Case study: a nanobody against an LprI-like N-terminal domain

Target, a lysozyme inhibitor LprI-like N-terminal domain-containing protein from Gammaproteobacteria: MQVLDQIKKQSQEYKQLERYQDIMKSQQLWKNFVDQECRNAGAYIGSPMYEFCPMQKYSERLEQLEEYLN
Starting binder, a nanobody (VHH): QVQLVESGGGSVQAGGSLRLSCVASGDTSSINVMGWFRQAPGKEREGVAALSTSSGSTYYADSVKGRFTVSLDNAKNTVYLQMNSLKPEDTALYYCAALARPPGSSHPLDYELYWGQGTQVTVSA

This is the structural model for those sequences.
């Protein structure tokens, strides 16, 4: 995601490597959560959700990550 | 890399119709889902409609079901949003979005979400 590249650049400018590393840890946990949640949605809500659930989750995550740039 | 360019926004009276278009270019073969989001002032961005590029399955938000239709022209890499029976509540900045799986991804659900710049839709009472 382009927002993660911007967070990386900003963290490098401020010499805050730990900030970027901590956010990337949350990003990995978030990806694992979305993987399971969207598999559940596809299996138990309906098969179109295998594709639409990730689109919704990535949209929400982008807004959350943008808060680090403001 | 995927680029999205929207068009078709404008002003219309309540009860009217508009058709939005979004042309995708770049690595379009990696796109799994194309769709539309909208954001009105003071509101959260919301998903409006989406279409799977492989299955043709569609999704609609409850607020637009029966009034909006999403469709795809594969030959032109263009997704459309036909908006009928427009209401003032439909006034928003409409964004095209594409969910893609870039080559070389190391995670099973390692998607990229691409956005257009948005096209304004204004519906007057």
């Amino acid at each position: 995601m382009q927002v993660l590249d911007q967070i990386k650049k900003q963290s490098q400018e401020y010499k805050q490597l730990e900030r970027y590393q901590d956010i990337m840890k949350s990003q990995q946990l978030w990806k694992n959560f979305v993987d399971q949640e969207c598999r559940n949605a596809g299996a138990y809500i309906g098969s179109p959700m295998y594709e639409f659930c990730p689109m919704q989750k990535y949209s929400e995550r982008l807004e959350q990550l943008e808060e680090y740039l403001n | 890399q995927v680029q999205l360019v929207e068009s078709g926004g404008g002003s219309v009276q309540a009860g009217g119709s508009l058709r939005l278009s979004c042309v995708a270019s770049g690595d379009t073969s990696s796109i799994n889902v194309m769709g539309w989001f909208r954001q009105a002032p003071g509101k959260e961005r919301e998903g409006v409609a989406a279409l799977s590029t492989s299955s043709g399955s569609t999704y609609y938000a409850d607020s637009v079901k029966g009034r909006f239709t999403v469709s795809l022209d594969n030959a032109k890499n263009t997704v459309y949003l036909q908006m009928n029976s427009l209401k003032p509540e439909d006034t928003a900045l409409y964004y095209c979005a594409a969910l893609a799986r870039p080559p070389g991804s190391s995670h099973p659900l390692d998607y990229e979400l691409y956005w257009g710049q948005g096209t304004q839709v204004t519906v007057s009472a």

Residues were numbered sequentially along each chain. The site on the target was largely helical, with M1 contributing from a loop. Its center was greasy and aromatic (F52, P54, M55, Y58, L62), and charged residues surrounded it: K31, D35, E51 and E63. In the starting model, the binder's V33 and CDR2 residues A50, S52 and Y59 covered E51, F52 and M55. CDR3 reached from K31 and D35 across to P54, Y58 and S59. Framework residues F37, R45 and W115 closed the side near S59, L62 and E63.

Nothing was measured at the bench: the complexes were modelled, and each effect was judged from how a structure prediction model rated the interface. Each mutant was built on the incumbent, the best design so far, and replaced it only if predicted to be better.

1. The first mutant carried N32Q, L109H and D110E. In the starting binder, N32 lay loosely near the target's E51, L109 packed on V34 and D35, and D110 formed a salt bridge with K31. The triple variant was predicted to keep the affinity of the incumbent, which stayed in place. H109 hydrogen-bonded to D35, and E110 kept the salt bridge to K31, probably because the acidic charge was preserved. Elsewhere, R45 lost its salt bridge to E63.

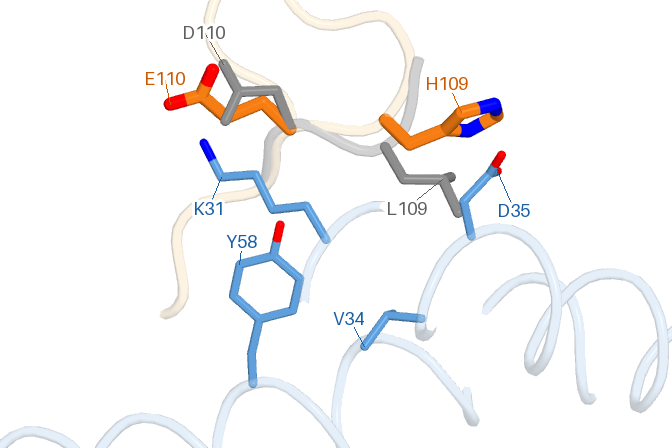
Close-up of L109H and D110E near target residues K31, V34, D35 and Y58, with old side chains gray, new ones orange and the target's residues blue. Throughout, dashed lines are the polar contacts of just the one model drawn; the discussion ignores those that don't recur across predictions.

2. The next mutant combined S54T, Y59I and L109R. S54 made only slight contact with the target's E51, Y59 stacked against F52, and L109 packed on V34 and D35. Under these mutations, predicted affinity for the target went down, and the incumbent was kept. The model gave no reliable placement for the new side chains. Loss of the aromatic ring facing F52 may have contributed, but the three changes were not separated.

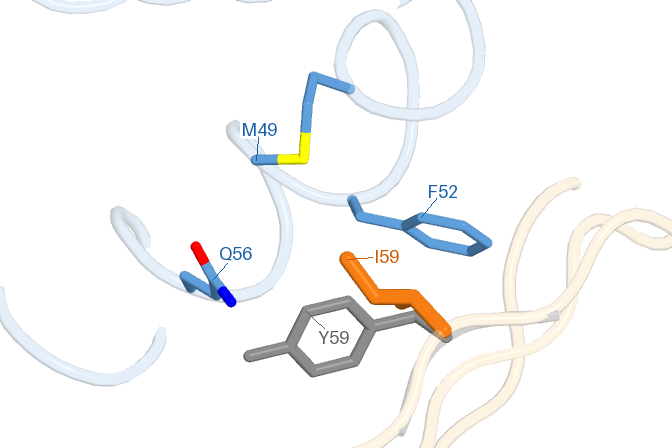
Close-up of Y59I, laid onto the earlier design's pose, with target residues M49, F52 and Q56.

3. This mutant carried V33I, A98V, D110S and Y111L. V33 packed on the target's E51, F52 and M55; A98 grazed M55; D110 was salt-bridged to K31; and Y111 packed on P54 and Y58. Scored against the target, the variant showed a large predicted loss in affinity and was dropped. Its pose was too uncertain to read contacts from. One plausible factor was the missing negative charge opposite K31, though any of the four could have mattered.

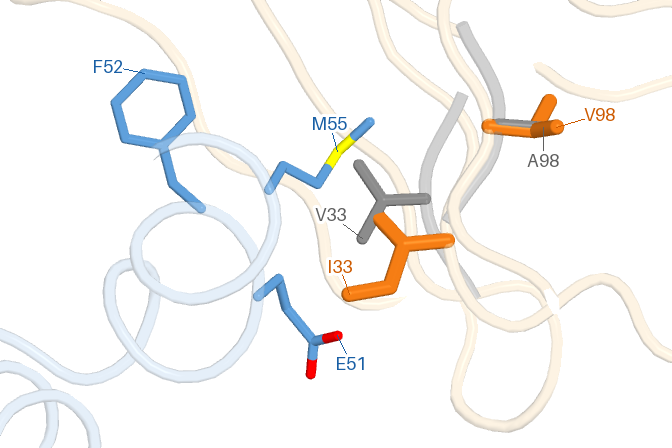
Close-up of V33I and A98V beside target residues E51, F52 and M55.

4. Here A50L, Y59W and H107D were introduced together. A50 and Y59 both packed on the target's F52, while H107 lay against K31 and hydrogen-bonded to the target's N32. Relative to the incumbent, binding was predicted to improve, and the mutant became the new incumbent. L50 covered F52 and M55, W59 stayed on F52, and D107 formed a salt bridge with K31. Larger nonpolar surface and a well-matched charge probably helped, in shares that cannot be assigned.

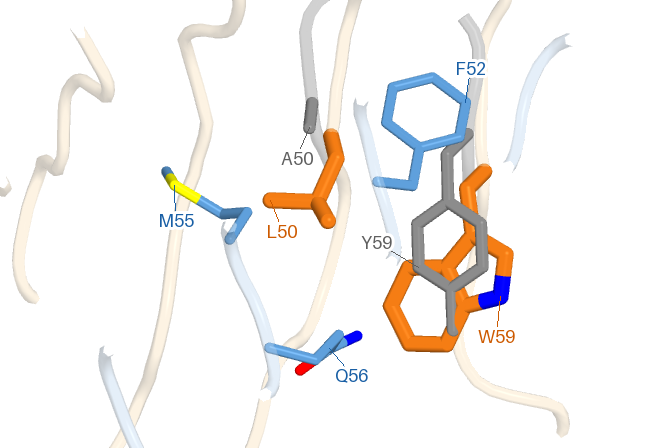
Close-up of A50L and Y59W around target residues F52, M55 and Q56.

5. G35D and D110R came next. G35 sat close to the target's M55 with little contact, and D110 now lay only loosely near K31. For the binder carrying both mutations, association with the target was predicted to be strongly disfavored relative to the incumbent, which remained. No dependable pose emerged. R110 would have set like charges near each other at K31, a likely penalty, but G35D was not tested apart from it.

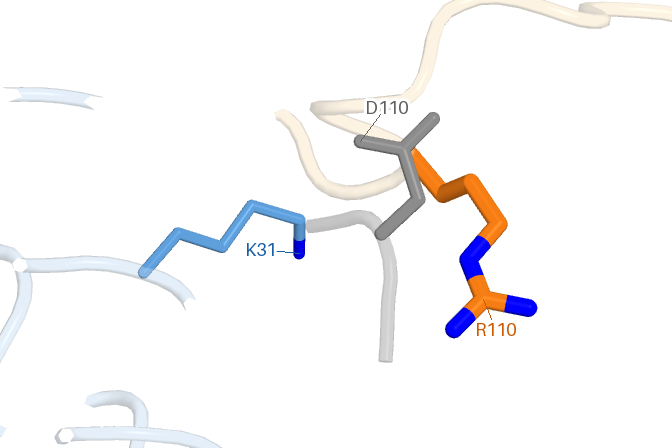
Close-up of D110R and target residue K31.

6. This mutant paired L51P with S52N. L51 had only marginal contact with the target's F52, whereas S52 hydrogen-bonded to E51 and packed on F52. The double variant was predicted to lose much of its affinity for the target, so the incumbent stood. The new side chains could not be placed with confidence. Proline restricts the backbone and may have disturbed CDR2, but the pair leaves the cause open.

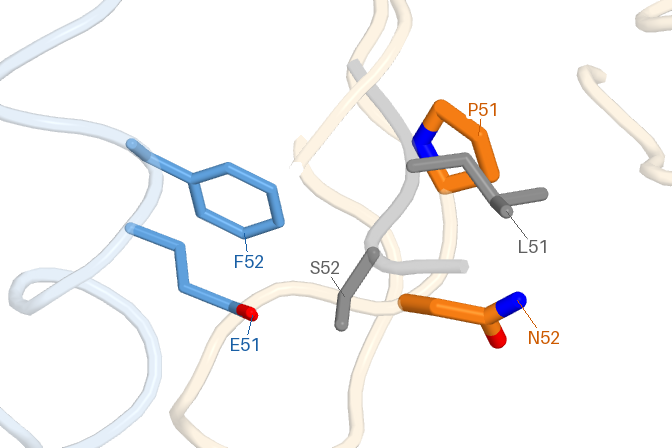
Close-up of S52N and L51P, laid onto the earlier design's pose, with target residues E51 and F52.

7. S52R and S57D were then tried. S52 held its hydrogen bond to the target's E51 and its packing on F52; S57 packed on P48 and F52. Under this pair, affinity for the target was predicted to go up, and both mutations were carried forward. R52 packed on P48 and F52 and formed a salt bridge with E51, while D57 rested on P48. The opposite charges of R52 and E51 offer a likely reason, although D57 may have contributed too.

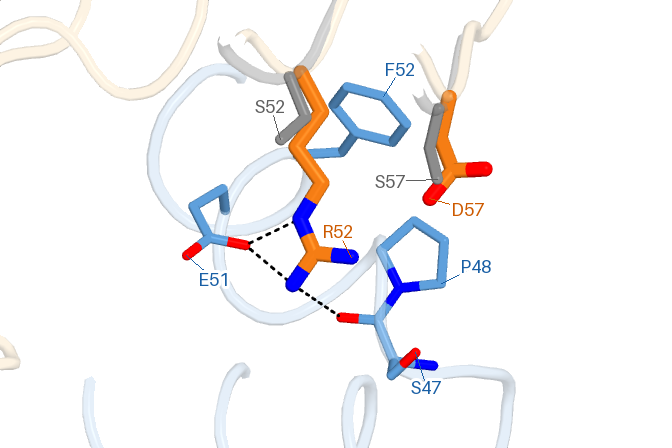
Close-up of S52R and S57D with target residues S47, P48, E51 and F52.

8. P102I was made alone. P102, in CDR3, had no steady contact with the target. Scored against the target, the variant showed a predicted gain in affinity and became the incumbent. I102 had no steady target contact either, so the interface does not explain the result. An indirect effect on the CDR3 loop is possible, but was not shown.

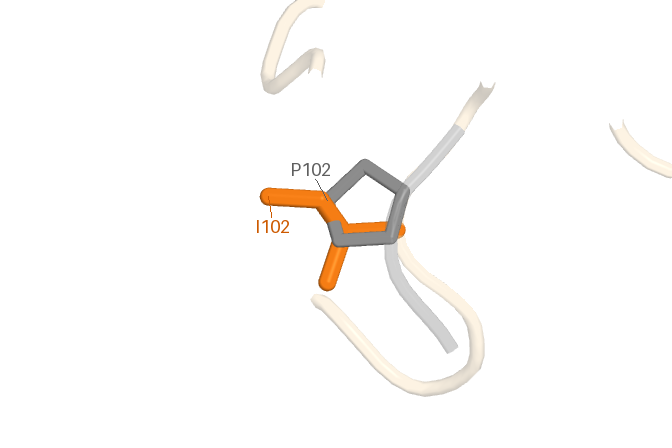
Close-up of P102I, with no target residue close enough to be drawn.

9. The next mutant brought together V33R, L109R and Y111F. V33 packed on the target's E51, F52 and M55, L109 on D35, and Y111 on P54 and Y58. Relative to the incumbent, binding was predicted to deteriorate sharply, and the mutant was set aside. Its interface was not resolved confidently. Placing a charged R33 beside F52 and M55 was probably unfavorable, though the other two changes may also have weighed.

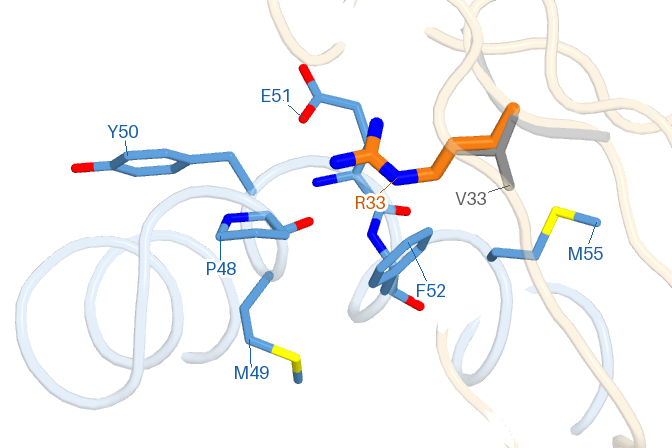
Close-up of V33R, laid onto the earlier design's pose, with target residues P48, M49, Y50, E51, F52 and M55.

10. D57I and A97S followed. D57 packed on the target's P48, and A97 came only marginally near M55. For the binder with both mutations, association with the target was predicted to be far less favorable than the incumbent's, so the incumbent stayed. I57 still packed on P48, and S97 changed little. Further off, Y111 lost its backbone hydrogen bond to Y58 and E112 its bond to the backbone of M1. The local contacts do not explain so large a drop.

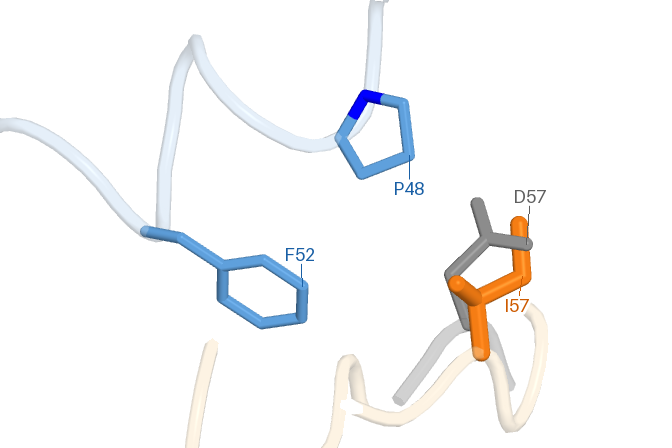
Close-up of D57I with target residues P48 and F52.

11. D57S tested the same position by itself. D57 again started out packed on the target's P48. The single variant was predicted to lose affinity for the target, and D57 was retained. S57 kept the packing on P48, so contacts alone do not account for the change. The comparison did isolate a predicted preference for aspartate over serine here, perhaps linked to its negative charge.

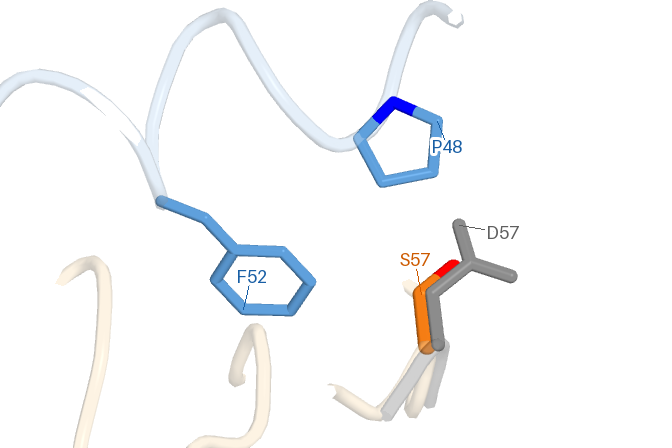
Close-up of D57S with target residues P48 and F52.

12. L99K was combined with Y111V. L99 packed on the target's P54 and M55; Y111 packed on P54 and Y58 and made a backbone hydrogen bond to Y58. Under these mutations, predicted affinity for the target went down steeply, leaving the incumbent unchanged. K99 lay against E51 and M55, and V111 touched only Y58, without the backbone bond. Trading an aromatic ring for a small side chain probably cost contact, but K99 may share the blame.

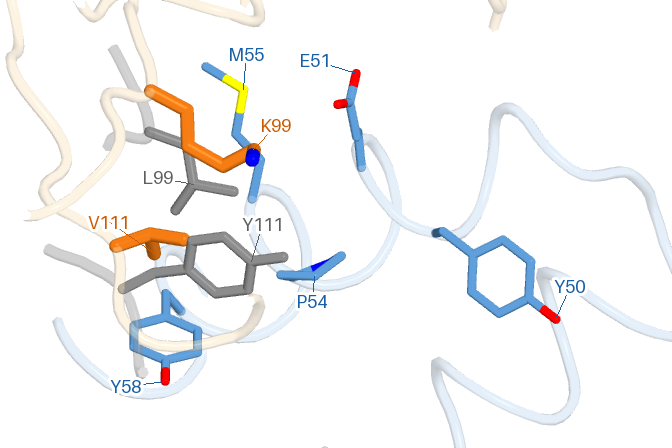
Close-up of L99K and Y111V with target residues Y50, E51, P54, M55 and Y58.

13. This mutant carried T58M and L113Q. T58 scarcely met the target's F52, while L113 packed on M55, Y58 and S59. Scored against the target, the variant showed a large predicted loss in affinity and was not adopted. Q113 hydrogen-bonded to the backbone of M55 and S59 but packed only on Y58. Those polar contacts probably did not repay the lost nonpolar packing, though T58M was not ruled out as a cause.

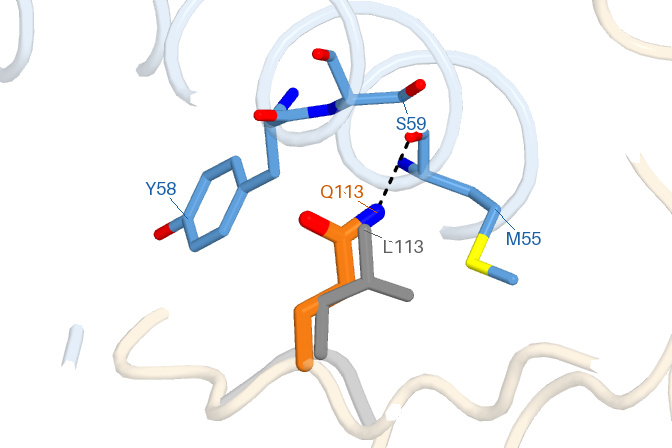
Close-up of L113Q with target residues M55, Y58 and S59.

14. D110V and Y111R changed neighboring CDR3 residues. D110 formed a salt bridge with the target's K31, and Y111 packed on P54 and Y58. Relative to the incumbent, binding was predicted to deteriorate markedly, and neither mutation was kept. V110 had no steady target contact, R111 hydrogen-bonded to the backbone of Y50, and D107 also lost its salt bridge to K31. The loss of charge pairing at K31 is a likely contributor, alongside the missing aromatic ring.

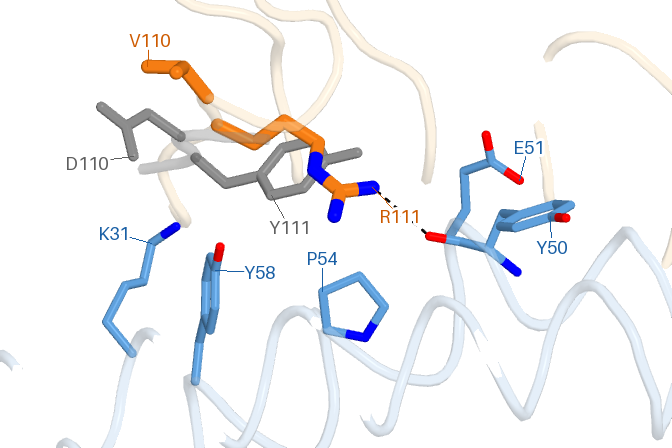
Close-up of Y111R and D110V with target residues K31, Y50, E51, P54 and Y58.

15. Four mutations were made together: N32L, L50A, R52S and D110E. N32 made slight contact with the target's E51; L50 packed on F52, M55 and Q56; R52 packed on P48 and F52 and was salt-bridged to E51; D110 was salt-bridged to K31. For this binder, association with the target was predicted to be favored over the incumbent, which it replaced. A50 kept F52, S52 hydrogen-bonded to E51, E110 packed on K31, and D57 now reached F52. With several contacts reduced, the interface does not clearly explain the gain.

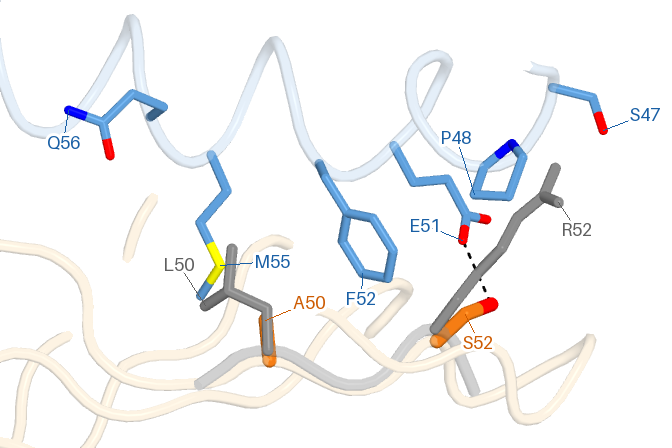
Close-up of R52S and L50A with target residues S47, P48, E51, F52, M55 and Q56.

16. The last mutant joined L32I, L99P and Y111N. L32 lay loosely by the target's E51, L99 packed on P54 and M55, and Y111 packed on P54 and Y58. The variant was predicted to lose a great deal of affinity for the target, so the incumbent stood. No trustworthy pose was obtained. Replacing aromatic Y111 with small, polar asparagine probably removed useful packing, but L99P could also have done harm.

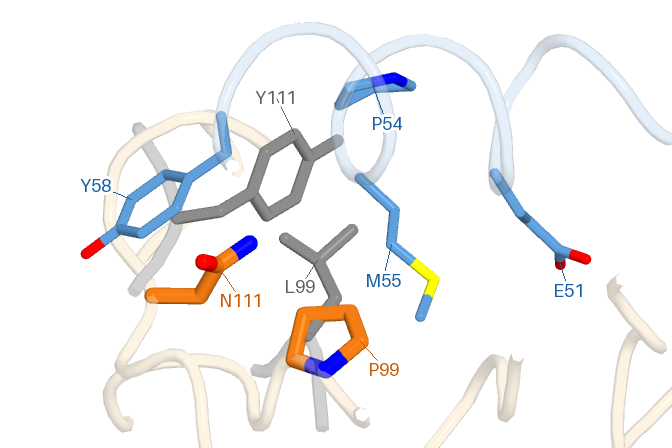
Close-up of L99P and Y111N with target residues E51, P54, M55 and Y58.

The best design was therefore the mutant from paragraph 15, predicted to be far better than the starting binder. It differed from the start by N32L, S57D, Y59W, P102I, H107D and D110E; positions 50 and 52 had returned to alanine and serine.

Best design: QVQLVESGGGSVQAGGSLRLSCVASGDTSSILVMGWFRQAPGKEREGVAALSTSSGDTWYADSVKGRFTVSLDNAKNTVYLQMNSLKPEDTALYYCAALARIPGSSDPLEYELYWGQGTQVTVSA

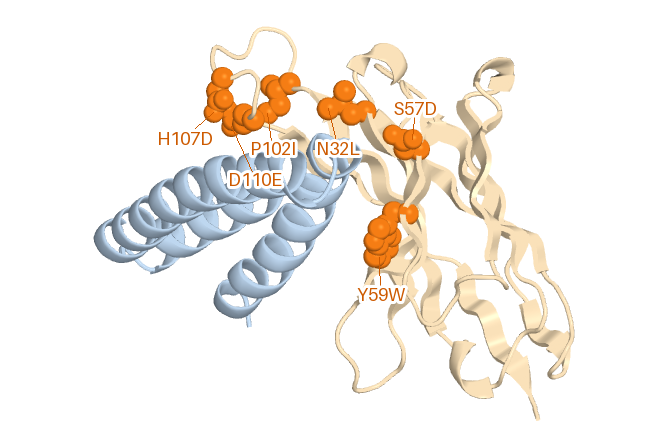
The whole final complex, with the target pale blue, the binder pale orange, and the side chains that differ from the start as orange spheres.

What this target wanted, as far as the predictions go, was a nonpolar, partly aromatic surface flanked by matched charges. They favored keeping V33, L99 and L113 nonpolar over F52, P54, M55 and Y58, and tyrosine at 111; every mutant altering these positions ranked far lower, though always with other changes present. At 59, an aromatic residue facing F52 was favored, with tryptophan in the best design.

Opposite K31, the predictions favored acidic residues at 107 and 110. Aspartate and glutamate both served at 110, while serine, arginine and valine appeared only in mutants that fared much worse. Near E51, position 52 accepted serine or arginine, each within a different set of neighbors, and position 50 likewise accepted alanine or leucine. Aspartate at 57 was favored over serine in a direct comparison, and isoleucine at 102 over proline, both for reasons the contacts leave open.

The predictions advised against positive charge at 110 beside K31, charged or polar replacements in the nonpolar center, and proline at 51 or 99, with the caution that most of these were tested only in combination.